Client: My target is a Pseudomonadota protein containing an antitoxin Xre/MbcA/ParS-like toxin-binding domain. Its sequence is: MTHAQLAQSKVVSGFVDSLQEPRTPYISPKRLSQALGVKVANLAQLTGVHRNTLRNPSSERLQGRMREMVKVISAATELTGDVDKAIYWYRNEPIADYGHRTAAELVAGGQVEAVLAFIRDLENGARG

My starting design is a 64-residue minibinder: SNEEDKELLKKVREALIEGLLSPKEKIEELKKQLNEGLKDNPDAANYFLARLDRIEEYRKEQEQ

Computed backbone of the complex, before any changes:
Amino acid sequence: MTHAQLAQSKVVSGFVDSLQEPRTPYISPKRLSQALGVKVANLAQLTGVHRNTLRNPSSERLQGRMREMVKVISAATELTGDVDKAIYWYRNEPIADYGHRTAAELVAGGQVEAVLAFIRDLENGARG
Amino acid sequence: SNEEDKELLKKVREALIEGLLSPKEKIEELKKQLNEGLKDNPDAANYFLARLDRIEEYRKEQEQ
Repeated sequence: MTHAQLAQSKVVSGFVDSLQEPRTPYISPKRLSQALGVKVANLAQLTGVHRNTLRNPSSERLQGRMREMVKVISAATELTGDVDKAIYWYRNEPIADYGHRTAAELVAGGQVEAVLAFIRDLENGARG
Repeated sequence: SNEEDKELLKKVREALIEGLLSPKEKIEELKKQLNEGLKDNPDAANYFLARLDRIEEYRKEQEQ
């Protein structure tokens, strides 16, 4: 294992850790929205859940959707080495192969696996 | 090997994101693999082991 790979793994683990409530493995909607630069109410659109679901932060539906978002952002962070760059890409960069939708739009629409596969393809090309 | 270490750390990160959805047996296997696979890097192994331990501590609290 290279020093660079270990440092990236710690950056990703630290990001995940920062999103969890103390002493629980649950993702905090407040902390995730702060990391994304959006209001908590806007998480409904990003997660693809109804606003009423946000009233129960530990709901399995909301938690599952947030875990999908975090998986994508974490995978992108492995490529960039920088959480802020990964979040910018997640929210703002159009992906030509998917009709110029962003990773965030694809995830909200339920296409998490497509985004993860796209990231794996970039990772494989970046190893060269 | 470096490739095995990369795969191990990916599995650990996925388990950390999944939290309580990760089966207890999976967490124990990952801890064993961390101790064996990162023998040459014990500070890194301990870092990830501490994170996996937090899942198990929370699981014990839920069983009470």

Where is the site?

Consultant: It is a largely helical surface that also takes in the target's N-terminus and a loop. Every structure and binding effect I describe comes from computation rather than measurement. Each candidate is compared with the reference, the best design so far.

Client: The first mutation is I17->Q in binder helix 1. I say it impairs recognition of the target. True?

Consultant: The start has no reliable pose, so I17's contacts are unknown. But true, predicted recognition is impaired. The candidate cannot be placed reliably either, so contacts offer no explanation.

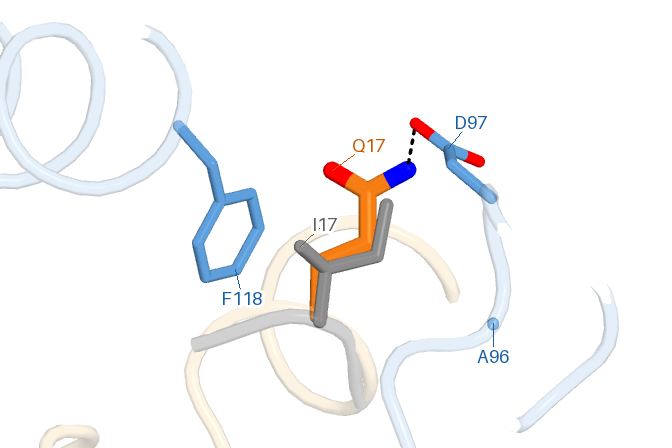
I17->Q, with the old binder laid onto the new pose, shows the old side chain in gray, the new in orange, and target A96, D97 and F118 in blue. Only one of the repeated predictions is pictured each time, with dashes for its possible hydrogen bonds; the text counts only contacts that most of the models share.

Client: What would you anticipate from L9->I, in the same helix, where contacts are equally uncertain?

Consultant: A decline in predicted binding, again without a trustworthy pose to explain it. The start remains the reference.

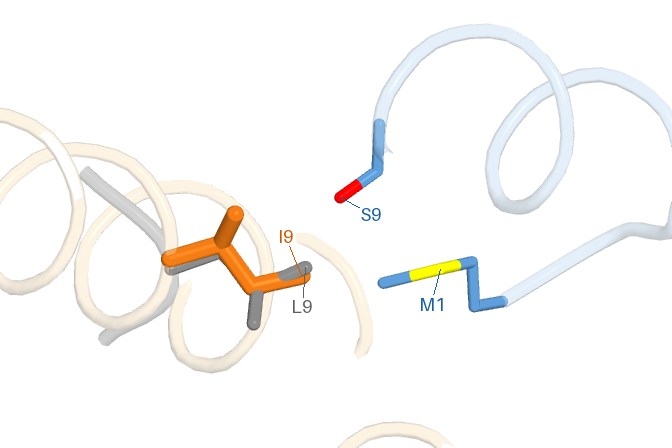
L9->I is shown with target M1 and S9.

Client: Is L21->K, at a loop position with unknown contacts, likely to make the binder stickier?

Consultant: Yes, it is predicted to be stickier, and becomes the reference. The binder now has a credible pose, with the lysine grazing target E60 and R67. A polar side chain may suit that charged patch better than leucine, though such light contact explains little.

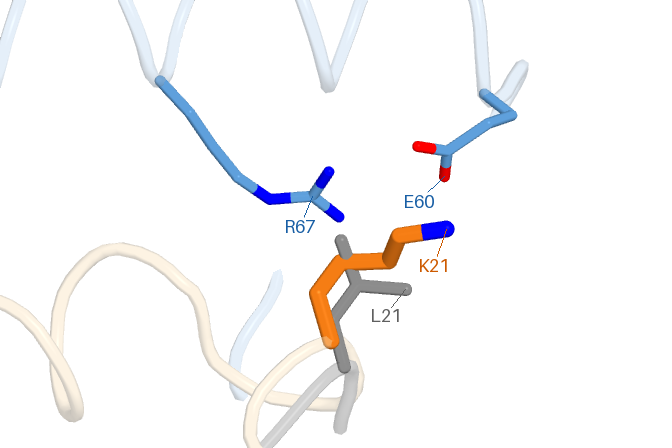
L21->K is shown with target E60 and R67.

Client: R51, in binder helix 3, lies against target D17, forms a salt bridge with it, and hydrogen-bonds to the backbone of target S13. Would R51->L impair recognition?

Consultant: Yes, the predicted loss is large, and no dependable pose remains. Leucine can supply neither the charge nor the hydrogen bond, which probably explains it.

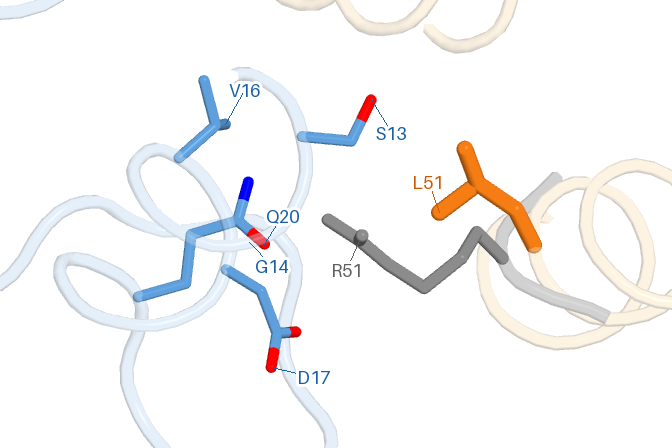
R51->L, laid onto the reference pose, is shown with target S13, D17 and Q20.

Client: In the reference, binder L9 rests against target M1 and S9. What do you expect from L9->Q?

Consultant: A steep decline in predicted binding, with the placement now uncertain. A polar amide presumably substitutes poorly for leucine's hydrophobic packing.

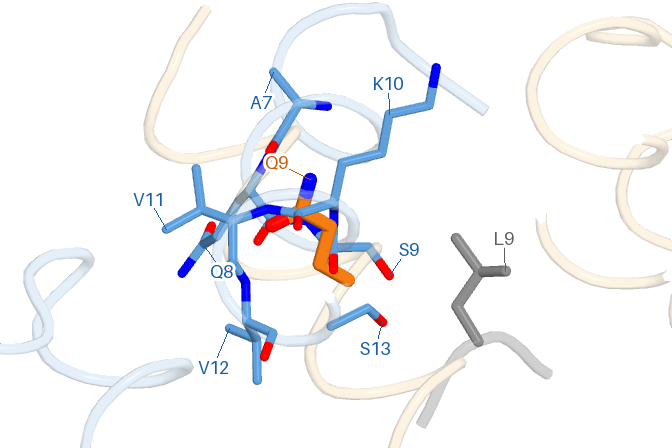
L9->Q, laid onto the reference pose, is shown with target A7 through S13.

Client: Would L9->A, at that same contact, make the binder stickier?

Consultant: No, it is modelled as far less sticky, again without a settled pose. Alanine is nonpolar but probably too short to fill the space.

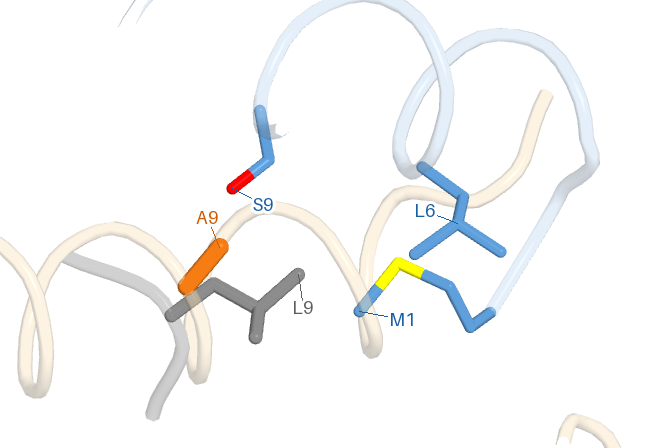
L9->A, laid onto the reference pose, is shown with target M1, L6 and S9.

Client: N2, early in binder helix 1, hydrogen-bonds to the backbone of target M1. N2->S would impair recognition. True?

Consultant: Not true; predicted recognition stays steady. Serine bonds to target Q5 instead, apparently an even trade. The reference keeps N2.

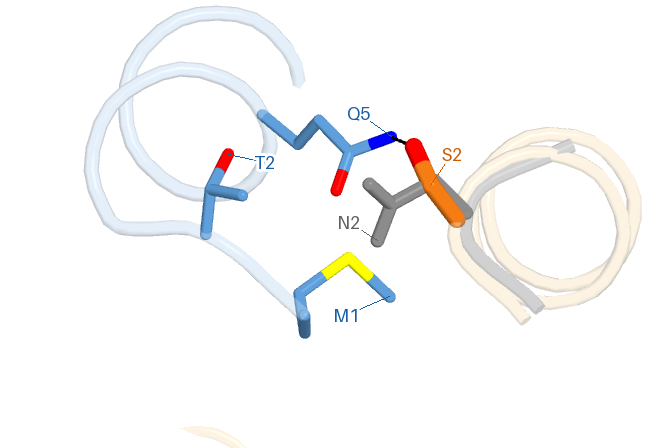
N2->S is shown with target M1, T2 and Q5.

Client: Binder K21 only brushes target E60 and R67. What would K21->H do?

Consultant: Essentially nothing to predicted binding. Histidine hydrogen-bonds to target E60, while binder R54 loses its packing against target R23. The two may cancel, and K21 stays.

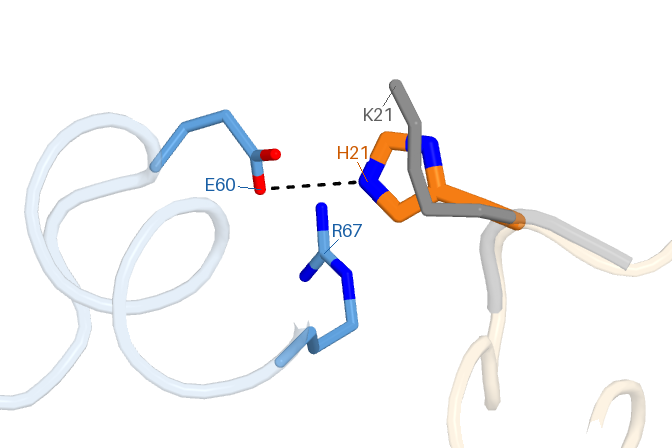
K21->H is shown with target E60 and R67.

Client: With K21 present and binder L9 against target M1 and S9, is L9->I likely to make this reference stickier?

Consultant: No, it is predicted to be less sticky, and the pose becomes unreliable. Isoleucine matches leucine's size but branches nearer the backbone, so shape seems to matter alongside hydrophobicity.

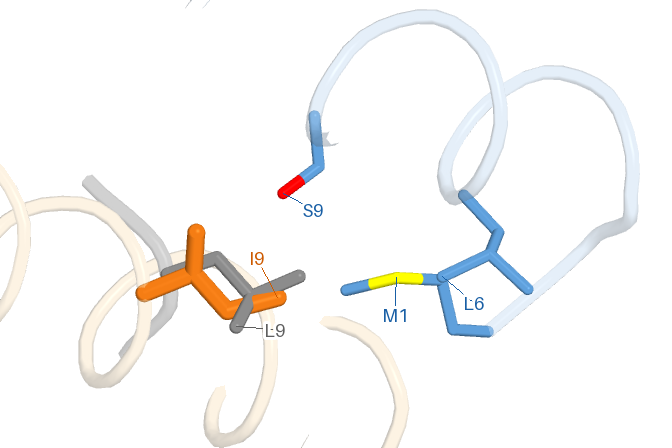
L9->I is shown with target M1, L6 and S9.

Client: E18, in binder helix 1, leans on target K71 and forms a salt bridge with it. Is it true that E18->D impairs recognition?

Consultant: Not true; predicted recognition improves greatly, and D18 joins K21 in the reference. Aspartate keeps the salt bridge but loses the packing. Its shorter side chain may hold the charge in a better position with less flexibility, though the contacts alone don't explain so large a gain.

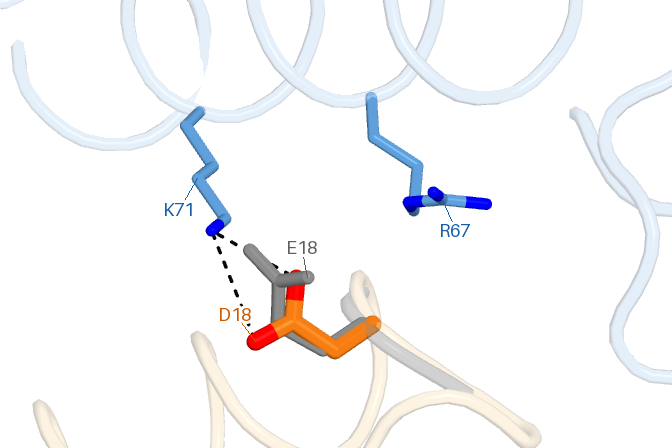
E18->D is shown with target R67 and K71.

Client: F48, in binder helix 3, sits against target S9. What would you anticipate from F48->S?

Consultant: A decline in computed binding. Serine makes no lasting target contact. Binder D5 also loses its hydrogen bond to target M1, and binder A44 and Y47 lose their packing against target L6 and K10, respectively. Although binder L20 gains contact with target Y26, the ring seems to help seat the wider interface. F48 stays.

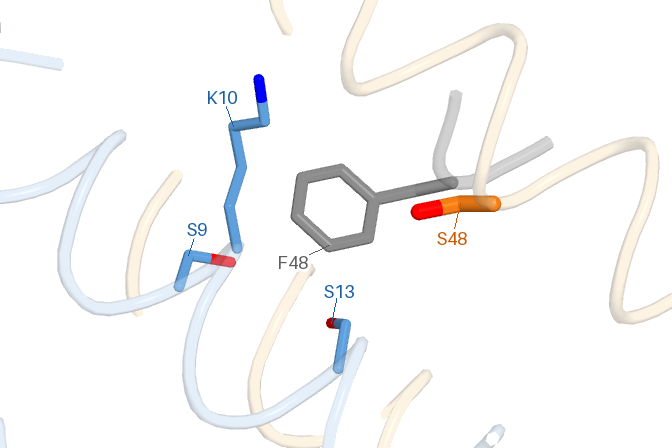
F48->S is shown with target S9, K10 and S13.

Client: R13, in binder helix 1, touches target V12 and S74 and forms a salt bridge with target E78. Is R13->I likely to be stickier?

Consultant: Yes, that is the prediction, and I13 enters the reference. Isoleucine nestles against target S9 and V12. Compact hydrophobic packing beside that valine appears to outweigh losing both the salt bridge and binder N41's contact with target L6.

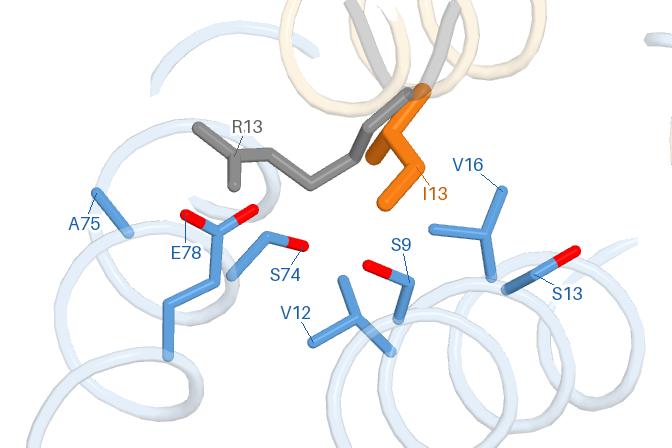
R13->I is shown with target S9, V12, S74 and E78.

Client: D5, in binder helix 1, touches target M1 and hydrogen-bonds to its backbone. D5->V would impair recognition. True?

Consultant: Not true; modelled recognition holds steady. Valine still touches M1, suggesting the hydrogen bond is dispensable. Binder L9 loses contact with target M1, while binder K21 gains packing against target R67. The reference keeps D5.

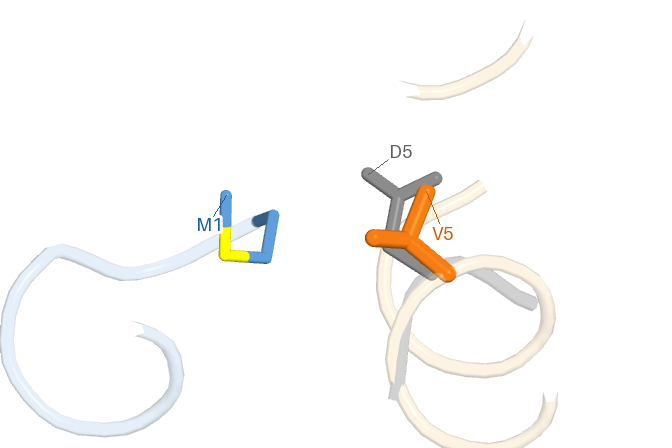
D5->V is shown with target M1.

Client: E14, in binder helix 1, scarcely reaches target K71. What do you expect from E14->D?

Consultant: Essentially no change in predicted binding. Aspartate's contact is just as marginal, which may be why. Binder K21 gains packing against target R67, and binder Y47 and R51 gain hydrogen bonds to target S13, without evident benefit. E14 stays.

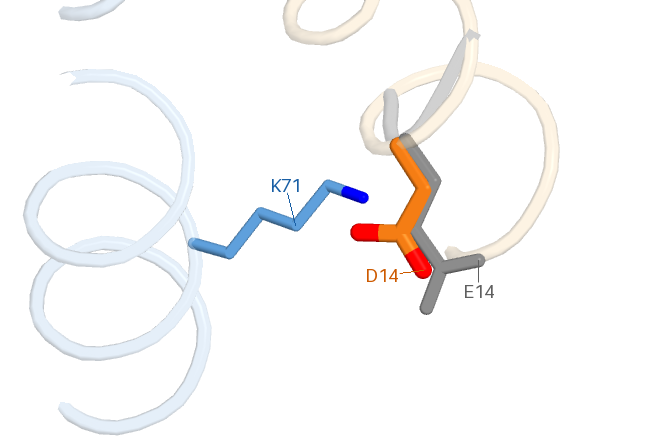
E14->D is shown with target K71.

Client: Y47, in binder helix 3, lies against target K10 and S13. Would Y47->Q make the binder stickier?

Consultant: No, computed binding is about unchanged, so Y47 stays. Glutamine only skims target K10, but binder N41 now meets target L6, and binder R51 bonds to the backbone of target S13, perhaps compensating.

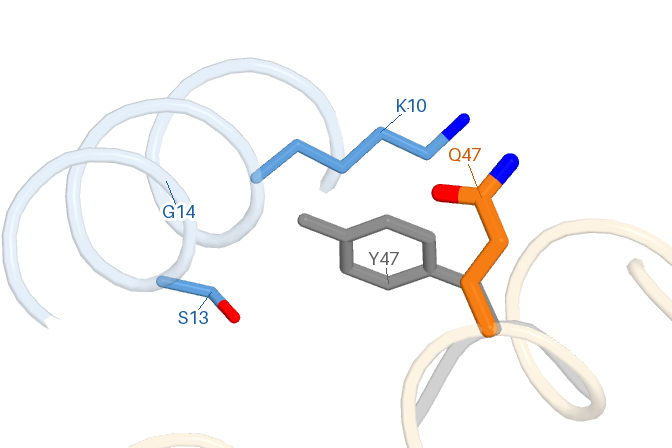
Y47->Q is shown with target K10, S13 and G14.

Client: The binder's own K10, in helix 1, touches target E78 and forms a salt bridge with target E123. Would K10->Y impair recognition?

Consultant: No, predicted recognition stays level. Tyrosine lies against both glutamates and hydrogen-bonds to E123, plausibly replacing the salt bridge. Binder K21 also engages target E60 and R67, binder I13 shifts from target S9 to S13, and binder L20 loses contact with target P25. The reference keeps its lysine.

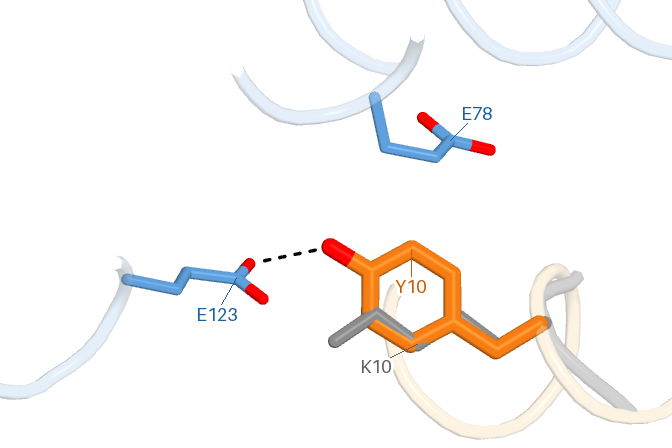
Binder K10->Y is shown with target E78 and E123.

Client: L16, in binder helix 1, hydrogen-bonds through its backbone to target Q20. What would you anticipate from L16->Y?

Consultant: Essentially no change in modelled binding. Tyrosine packs against target V16 and Q20 and hydrogen-bonds to target D17 and Q20. Why these extra contacts bring no gain is unclear, and L16 stays.

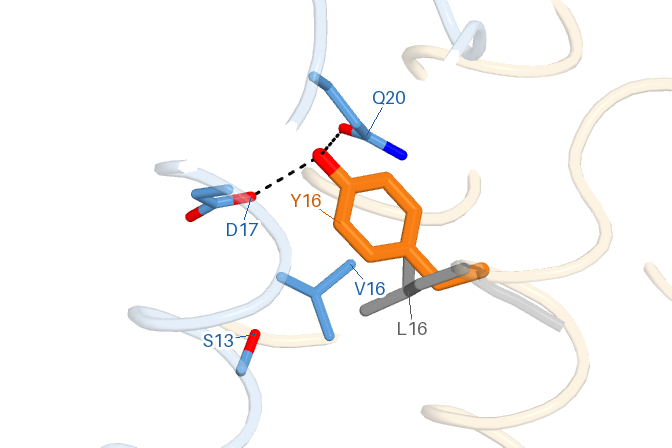
L16->Y is shown with target S13, V16, D17 and Q20.

Client: Back at binder K10, beside target E78 and E123, is K10->R likely to be stickier?

Consultant: No, predicted binding is about the same. Arginine forms salt bridges with both glutamates but also presses against target R120, whose like charge may offset the benefit. The reference is unchanged.

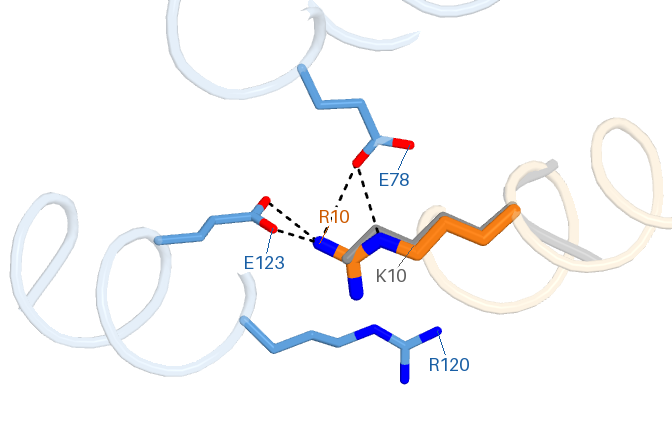
Binder K10->R is shown with target E78, R120 and E123.

Client: Which design comes out best overall?

Consultant: The one carrying L21->K, E18->D and R13->I, which has a confidently modelled interface and is predicted to bind far better than the start: SNEEDKELLKKVIEALIDGLKSPKEKIEELKKQLNEGLKDNPDAANYFLARLDRIEEYRKEQEQ

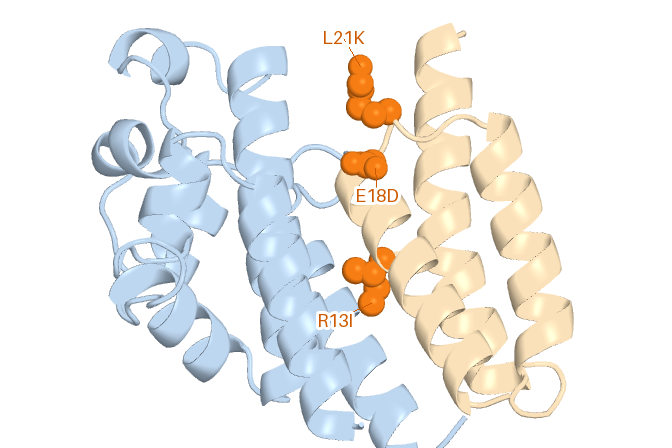
The whole final complex shows the target in pale blue and the binder in pale orange, with side chains that differ from the start as orange spheres.

Client: So what does this target want from a binder?

Consultant: The predictions favor hydrophobic packing flanked by complementary charges. On binder helix 1, that means leucine at 9 and isoleucine at 13, covering target M1, S9 and V12, and isoleucine at 17, against target V16, R67, V70 and K71. On helix 3, it means phenylalanine at 48 against target S9.

For charge, they favor a short aspartate at binder position 18, which pairs with target R67 and K71 in the final model, lysine at 21 near target E60, and arginine at 51 facing target D17. Histidine serves about as well at 21.

Binder positions 2, 5, 10, 14, 16 and 47 tolerate the mutations discussed, but added contacts there bring no predicted gain. The predictions argue against making position 17 polar, replacing L9 with something smaller, polar or differently branched, and giving up F48's ring or R51's charge.